# Editing a minibinder against an archaeal Toprim domain protein

The target is a Toprim domain-containing protein from Candidatus Bathyarchaeota archaeon.

Target sequence: MSDSLQRKIDEIEQLLDNLILETQRGIPIIVEGPRDVLSLKKLQVRGDFFLAKTQGKSFLNVLKEIESSGKDEVILLLDFDKRGKDMTTYLKKNLENRRIRANIIFWKKLLGLIGRDVKDIEGLATYIQTLHKKLGKNVLCQIY

Starting minibinder: NPLSDEQARGIRRSFMHIIAKYGLENLSLATLQEMARQLEDYEERATTEAGRARLDRVRKYIVLEISARQ

This is the structural model for those sequences.
Amino acid sequence: MSDSLQRKIDEIEQLLDNLILETQRGIPIIVEGPRDVLSLKKLQVRGDFFLAKTQGKSFLNVLKEIESSGKDEVILLLDFDKRGKDMTTYLKKNLENRRIRANIIFWKKLLGLIGRDVKDIEGLATYIQTLHKKLGKNVLCQIY
Amino acid sequence: NPLSDEQARGIRRSFMHIIAKYGLENLSLATLQEMARQLEDYEERATTEAGRARLDRVRKYIVLEISARQ
């Protein structure tokens, strides 16, 4: 009986639905790098992305880029390891000091649901495919 | 015509696919209204609260977009 696996998948899909819908409202997402963006696009999460790790740039550059966008809210989806947690704390504090709401709800929920198994957003799409295979589902029916 | 949980998940995925592919802002008012009507009908047929909640969540975002245009 795969009731707990199905419930985990249901919670992940609900979270991804909400994320997709928030990006449809124009709320941008901060990720670490381009491979994270590719992973989210495979999961149908499309919209504006900011990259926290850019070669040769400080976090101040990302903060200025976000301020210049005119957005008053951003979603943080960084790595789930120690460095990613520290980066999330740093960016949340600095964004809120600049009166930009730093939404970490998706990050916290993903960390709790899958943080033991997945260390970054880059691996998220593949991980979800693996869960669906464990349920015996067809890959073509796994839009998430 | 009751809906199982699996059917409700499939219906949710189909509507979310449309929204993600085209964008709510790019769907006509008539299309949004029909999508909302269809979701309301599916919600009435859902056999579990979880199934209804999945569909209701999507419908609420569609209704918000409709309201924003009026």

Every structure and binding outcome here comes from a computed prediction, and none was measured.

## The third helix and the start of the first

Round 1 put phenylalanine in place of Tyr61, a third-helix residue that lay against target Leu21 and Arg25 and hydrogen-bonded to Glu22. With this edit, the binder was predicted to hold the target more firmly, and it became the template, the best design so far and the base for further edits. The binder shifted, setting Phe61 against target Asp17 and Leu21 and letting its Arg54 and Arg57 pair with target Glu13. Losing the hydroxyl may have freed the ring to settle differently.

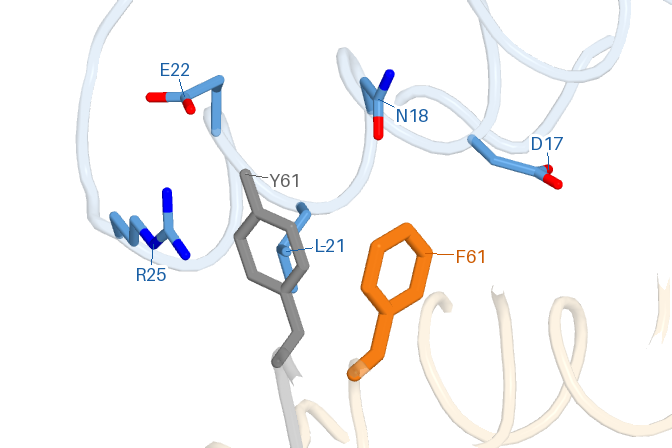
Phenylalanine in place of Tyr61 near target Asp17, Leu21 and Glu22, with the old side chain gray, the new one orange and target residues blue. Only one of the repeated predictions is pictured each time, with dashes for its possible hydrogen bonds; the text goes by what most predictions agree on, which may be fewer bonds.

Round 2 tried leucine in place of Arg9, tyrosine in place of His17 and glutamate in place of Lys21, all on the first helix. Arg9 had bonded to target Gln6 and Asp10, His17 had hydrogen-bonded to target Gln44, and Lys21 had grazed target Arg46. Predicted affinity fell far below the template's. No reliable binding pose emerged. Leucine cannot keep arginine's salt bridge to Asp10, though any of the edits could have been responsible.

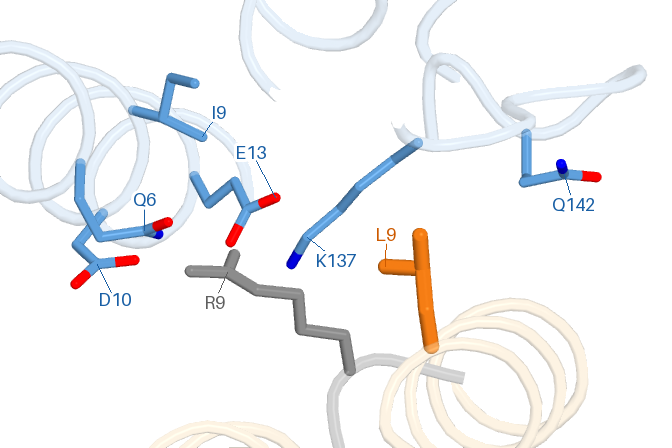
Leucine in place of Arg9, near target Gln6, Asp10 and Glu13.

Round 3 brought leucine in place of Glu6, histidine in place of Arg9 and glutamate in place of Met16. Glu6 had no lasting contact, Arg9 engaged target Gln6 and Asp10, and Met16 rested on target Asp17 and Ile20. These edits left the modelled hold far looser, with no dependable pose. Glutamate beside Asp17 would bring like charges together, a plausible cost on top of losing Arg9.

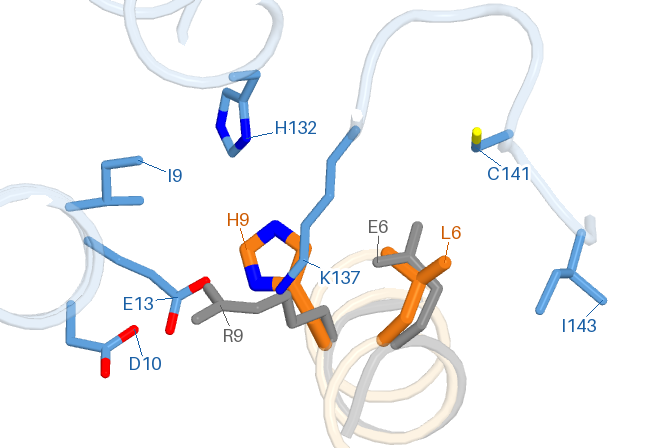
Histidine in place of Arg9 and leucine in place of Glu6, overlaid on the template's pose near target Asp10, Glu13 and Lys137.

## Along the first helix

Round 4 placed phenylalanine at Arg13, which had no consistent partner on the target. The binder was predicted to hold less firmly than the template. Its placement was uncertain, so contacts could not explain the drop.

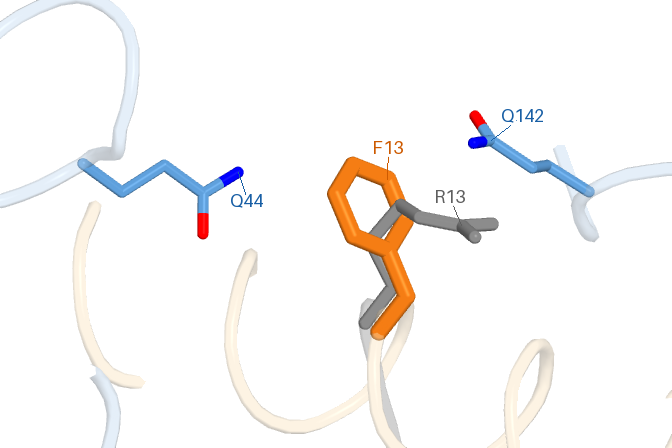
Phenylalanine in place of Arg13, near target Gln44 and Gln142.

Round 5 tried valine in place of Ile19, whose backbone hydrogen-bonded to target Gln24. Computed affinity diminished. Val19 only brushed Gln24, so the shorter side chain may have altered how this end of the helix sat.

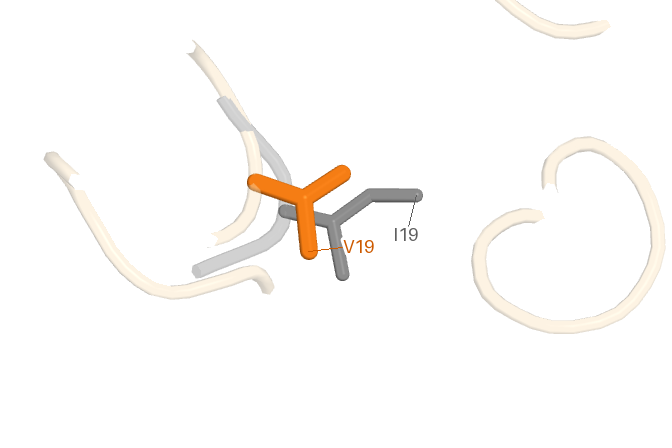
A close-up of valine in place of Ile19.

Round 6 combined phenylalanine in place of Arg13, serine in place of Ala20 and, on the third helix, isoleucine in place of Arg54. Arg13 had no steady partner, Ala20 lay against target Gln44, and Arg54 formed salt bridges with target Asp10 and Glu13. The edits left the predicted hold far tighter, and all were carried into the new template.

Phe13 nestled against target Gln44, Ile143 and Tyr144. Ser20 stayed against Gln44 and added hydrogen bonds to that residue's backbone and to target Arg46, while Ile54 leaned on target Asp10. New packing and hydrogen bonds apparently outweighed the lost salt bridges. No edit can take sole credit, and since Phe13 alone had fared worse, any benefit from it probably depended on its companions.

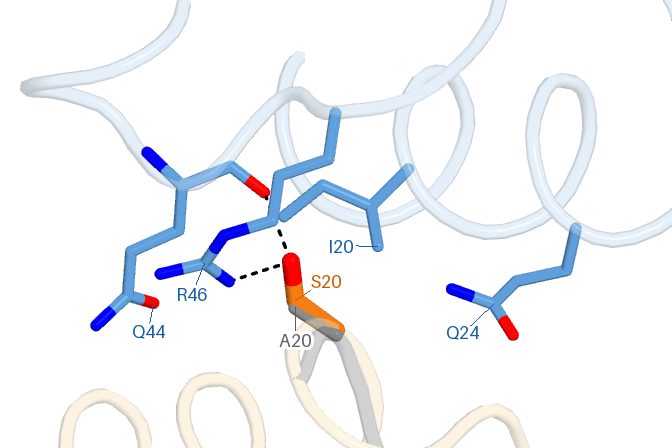
Serine in place of Ala20, near target Gln24, Gln44 and Arg46.

Round 7 put histidine in place of Arg12 and arginine in place of both Phe13 and Phe61. Arg12 had paired with target Glu13 and Asp17 and hydrogen-bonded to Tyr144. Phe13 had covered target Gln44, Ile143 and Tyr144, and Phe61 target Asp17 and Leu21. With these edits, the binder was predicted to hold far less firmly and found no convincing pose. Salt bridges and aromatic packing were put at risk together, so their costs could not be separated.

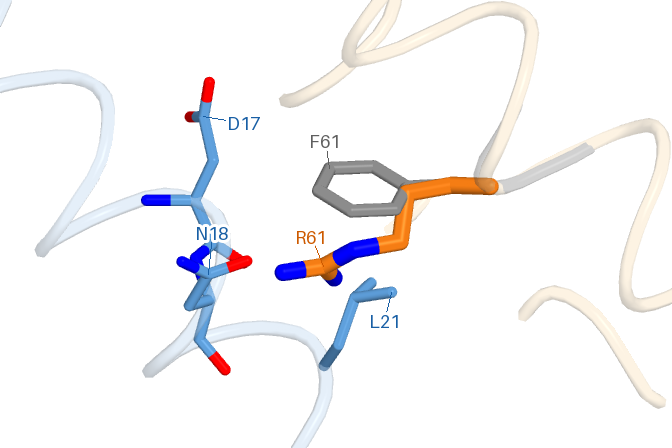
Arginine in place of Phe61, overlaid on the template's pose near target Asp17, Asn18 and Leu21.

Round 8 introduced asparagine in place of Gly10, which had no regular contact with the target. Predicted affinity dropped sharply. Asn10 skimmed target Gln142 and Ile143, and the binder's Phe13 also reached target Leu140. These contacts did not explain the loss, though a side chain here may crowd the end of the target chain.

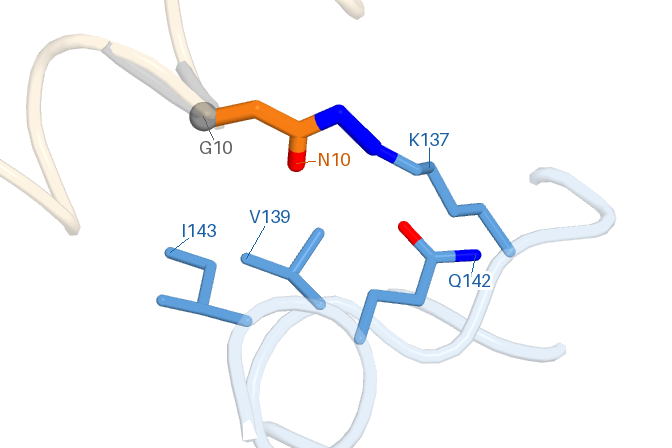
Asparagine in place of Gly10, near target Val139, Gln142 and Ile143.

Round 9 used valine in place of Arg12, threonine in place of Met16 and serine in place of Arg57. All the old residues touched target Asp17, the arginines through salt bridges and Met16 through packing. Arg12 also reached target Glu13 and Tyr144, Met16 target Ile20, and Arg57 target Gln14. The edits left the computed hold far looser, without a trustworthy pose. Short, uncharged replacements probably left this acidic stretch without its partners.

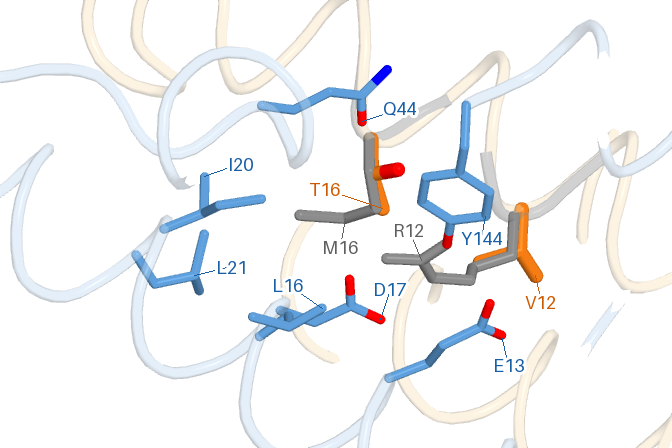
Valine in place of Arg12 and threonine in place of Met16, overlaid on the template's pose near target Glu13, Asp17 and Ile20.

## The binder's loop and nearby helix positions

Round 10 put proline in place of Gly23, a loop residue in glancing contact with target Gln24. The binder was predicted to hold far less firmly. Pro23 pressed against Gln24, but the binder lost Ile19's backbone bond to that residue and Ser20's hydrogen bonds to target Gln44 and Arg46. Rigid proline likely reshaped the turn and displaced its neighbors.

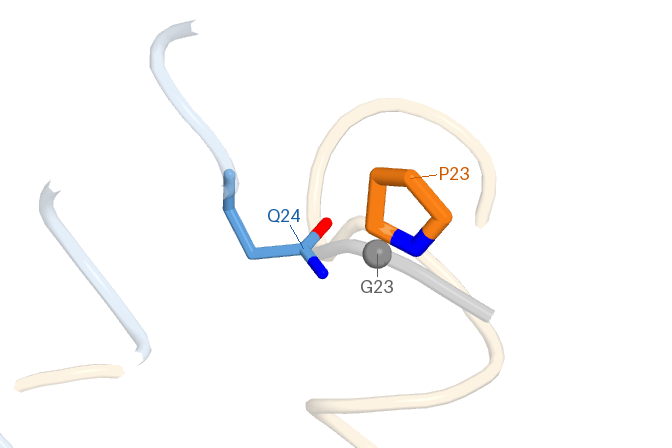
Proline in place of Gly23, beside target Gln24.

Round 11 tried glycine in place of His17, which made a backbone hydrogen bond with target Gln44. Predicted affinity improved, and Gly17 joined the template. It made a backbone bond with target Arg46, while the binder's Phe13 gained a backbone bond with target Gln44 and packing against Leu43. The binder's Ile19 traded its hydrogen bond to target Gln24 for packing. Glycine usually destabilizes a helix, but here removing the side chain may have let the target's loop come closer.

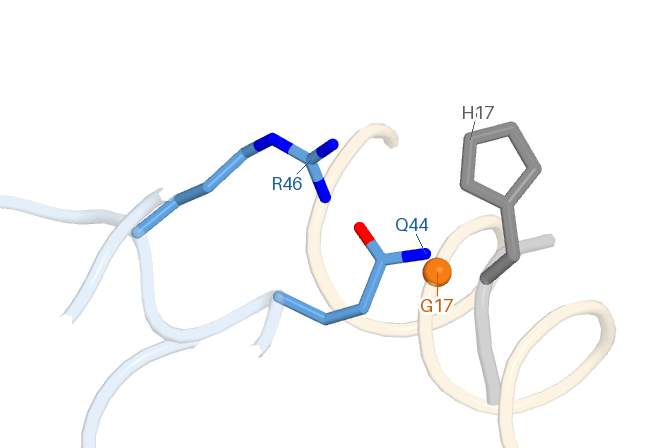
Glycine in place of His17, near target Gln44 and Arg46.

Round 12 placed valine at Ala50, a third-helix residue that lightly touched target Gln6 and Asp10. This left the modelled hold far looser than the template's. The binder moved, bringing Val50 against target Asp17. Its Asp5 lost a hydrogen bond to target Gln6, and its Ile19 and Leu24 stopped packing against target Gln24. The branched side chain may have been too bulky for the original arrangement.

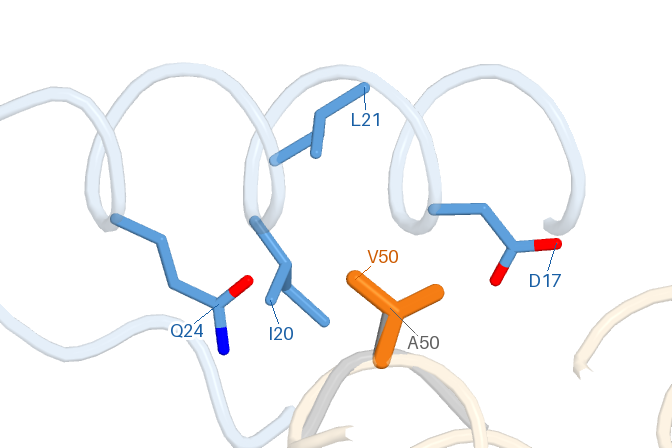
Valine in place of Ala50, with the old binder overlaid on the new pose near target Asp17, Ile20 and Leu21.

## Facing the target's acidic helix

Round 13 combined threonine in place of Arg9, asparagine in place of Gly10 and histidine in place of Arg12. Arg9 had a salt bridge to target Asp10, Gly10 had no steady contact, and Arg12 paired with target Glu13 and Asp17. With these edits, the binder was predicted to hold far less firmly. Thr9 and Asn10 lay against target Val139, and His12 hydrogen-bonded to target Asp17. Losing the salt bridges probably hurt, but Asn10 had already caused a large drop alone.

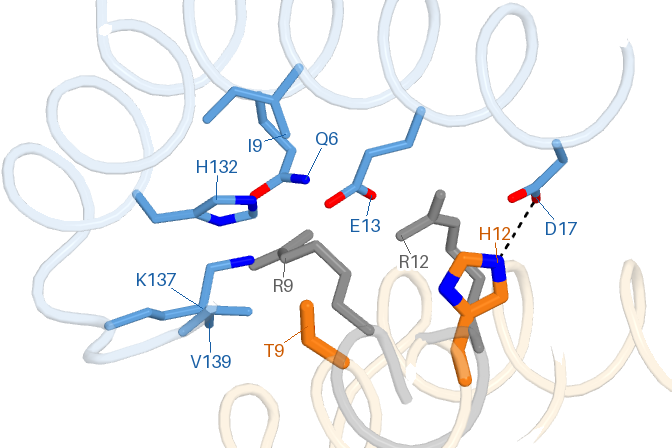
Threonine in place of Arg9 and histidine in place of Arg12, near target Glu13, Asp17 and Val139.

Round 14 brought phenylalanine in place of Glu6, tyrosine in place of Phe13 and leucine in place of Phe61. Glu6 had no stable partner, Phe13 sat against target Leu43 and Gln44, and Phe61 against target Asp17 and Leu21. Computed affinity fell steeply, and no pose was credible. Adding a hydroxyl to one ring or removing the other may have spoiled the fit, though no edit was tested alone.

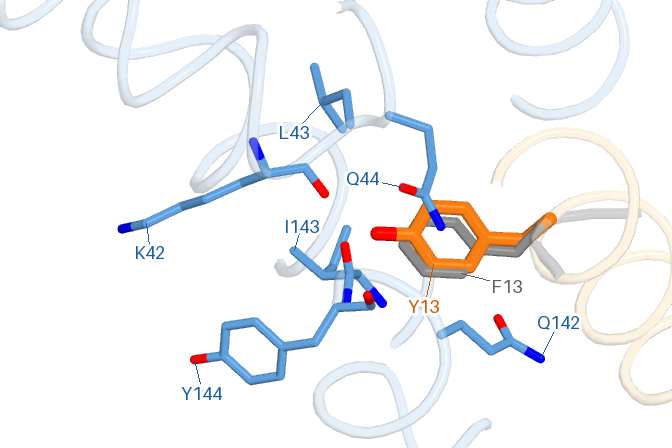
Tyrosine in place of Phe13, overlaid on the template's pose near target Leu43, Gln44 and Ile143.

Round 15 tested arginine in place of Phe61 by itself, replacing the ring that lay across target Asp17 and Leu21. It left the predicted hold far looser, with no reliable pose. Although Asp17 offered an opposite charge, this position seems to need a nonpolar surface against Leu21. The same edit may have contributed to the loss in round 7.

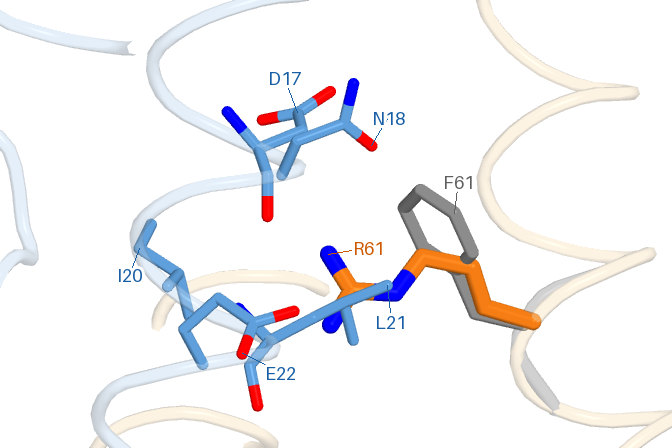
Arginine in place of Phe61, overlaid on the template's pose near target Asp17, Leu21 and Glu22.

## Around target Leu21 and Gln24

Round 16 put tyrosine in place of Leu24, valine in place of Ile54 and tyrosine in place of Phe61. Leu24 had packed against target Gln24 and made a backbone bond with it, Ile54 had grazed target Asp10, and Phe61 had covered target Asp17 and Leu21. The binder was predicted to hold less firmly. Tyr24 moved to target Leu21, Val54 still grazed Asp10, and Tyr61 kept the ring's packing while adding a hydrogen bond to target Asn18. The binder's Ser20 gained a backbone bond to Gln24, but lost packing there, including Ile19's, may have outweighed the gains.

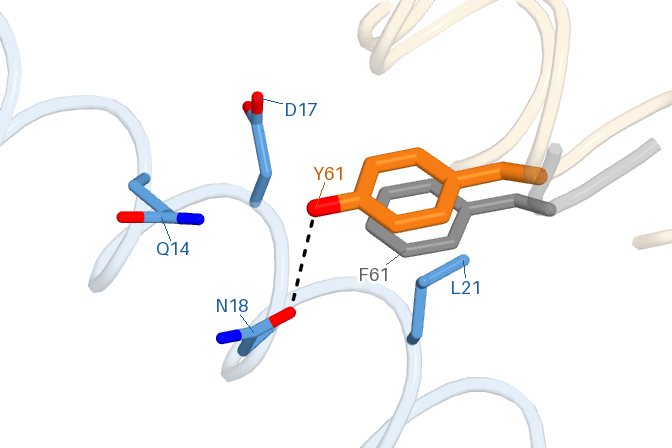
Tyrosine in place of Phe61, near target Asp17, Asn18 and Leu21.

Round 17 tried asparagine in place of Ser20, which hydrogen-bonded to target Arg46 and the backbone of Gln44. Predicted affinity fell far below the template's. Asn20 kept the Gln44 bond, made a backbone bond with target Gln24 and packed against target Ile20 and Arg46. However, neither it nor the binder's Gly17 hydrogen-bonded to Arg46 any longer, and the binder's Leu24 lost its packing on Gln24. Asparagine was probably too large for this spot.

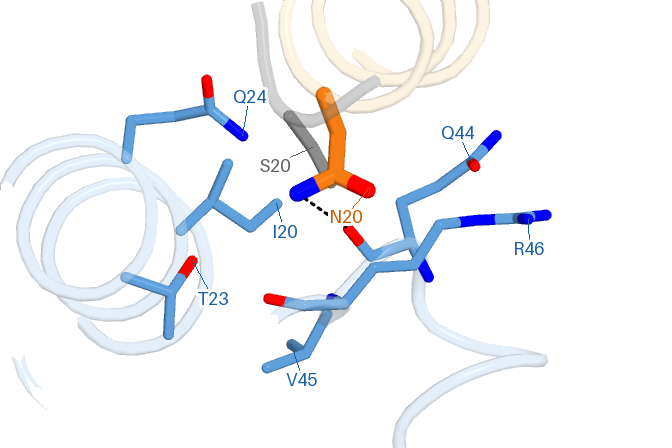
Asparagine in place of Ser20, near target Ile20, Gln44 and Arg46.

## What this target wants from a binder

The best design was the template from round 11, carrying Phe13, Gly17, Ser20, Ile54 and Phe61. It had a confidently modelled interface and was predicted to bind far better than the starting design.

Final sequence: NPLSDEQARGIRFSFMGIISKYGLENLSLATLQEMARQLEDYEERATTEAGRAILDRVRKFIVLEISARQ

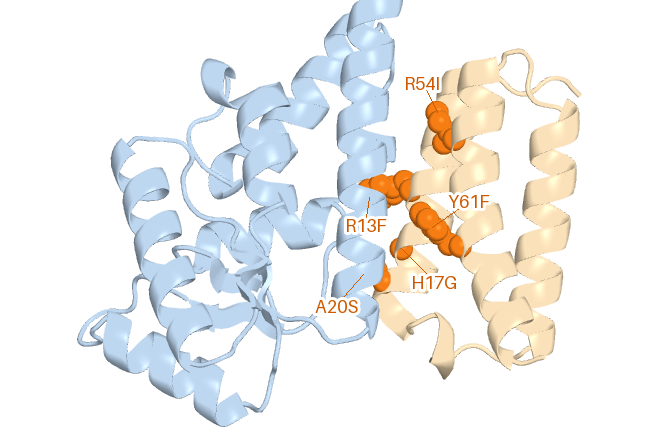
The final complex, with the target pale blue, the binder pale orange and side chains that differ from the start as orange spheres.

The predictions favored long, positive side chains along the target's acidic helix, with the binder's Arg9 at target Asp10, Arg12 at Glu13 and Asp17, and Arg57 at Asp17. Every variant replacing one of these fared far worse, although each also carried other edits. Beside them, nonpolar packing was favored, with the binder's Met16 over target Ile20, Phe61 over Leu21, and Ile19 and Leu24 against Gln24.

Near the target's loop from Gln44 to Arg46, the predictions favored small residues that leave room for hydrogen bonds: glycine at binder position 17 and serine at 20. Phenylalanine at 13 packed against target Leu43 and Gln44, but it appeared in an improved design only together with Ser20 and Ile54.

They argued against larger side chains at binder positions 10 and 50, asparagine at 20, valine at 19, proline at 23 and arginine at 61. Several of these made new contacts while disturbing existing ones, so an edit is best judged by its effect on the whole interface.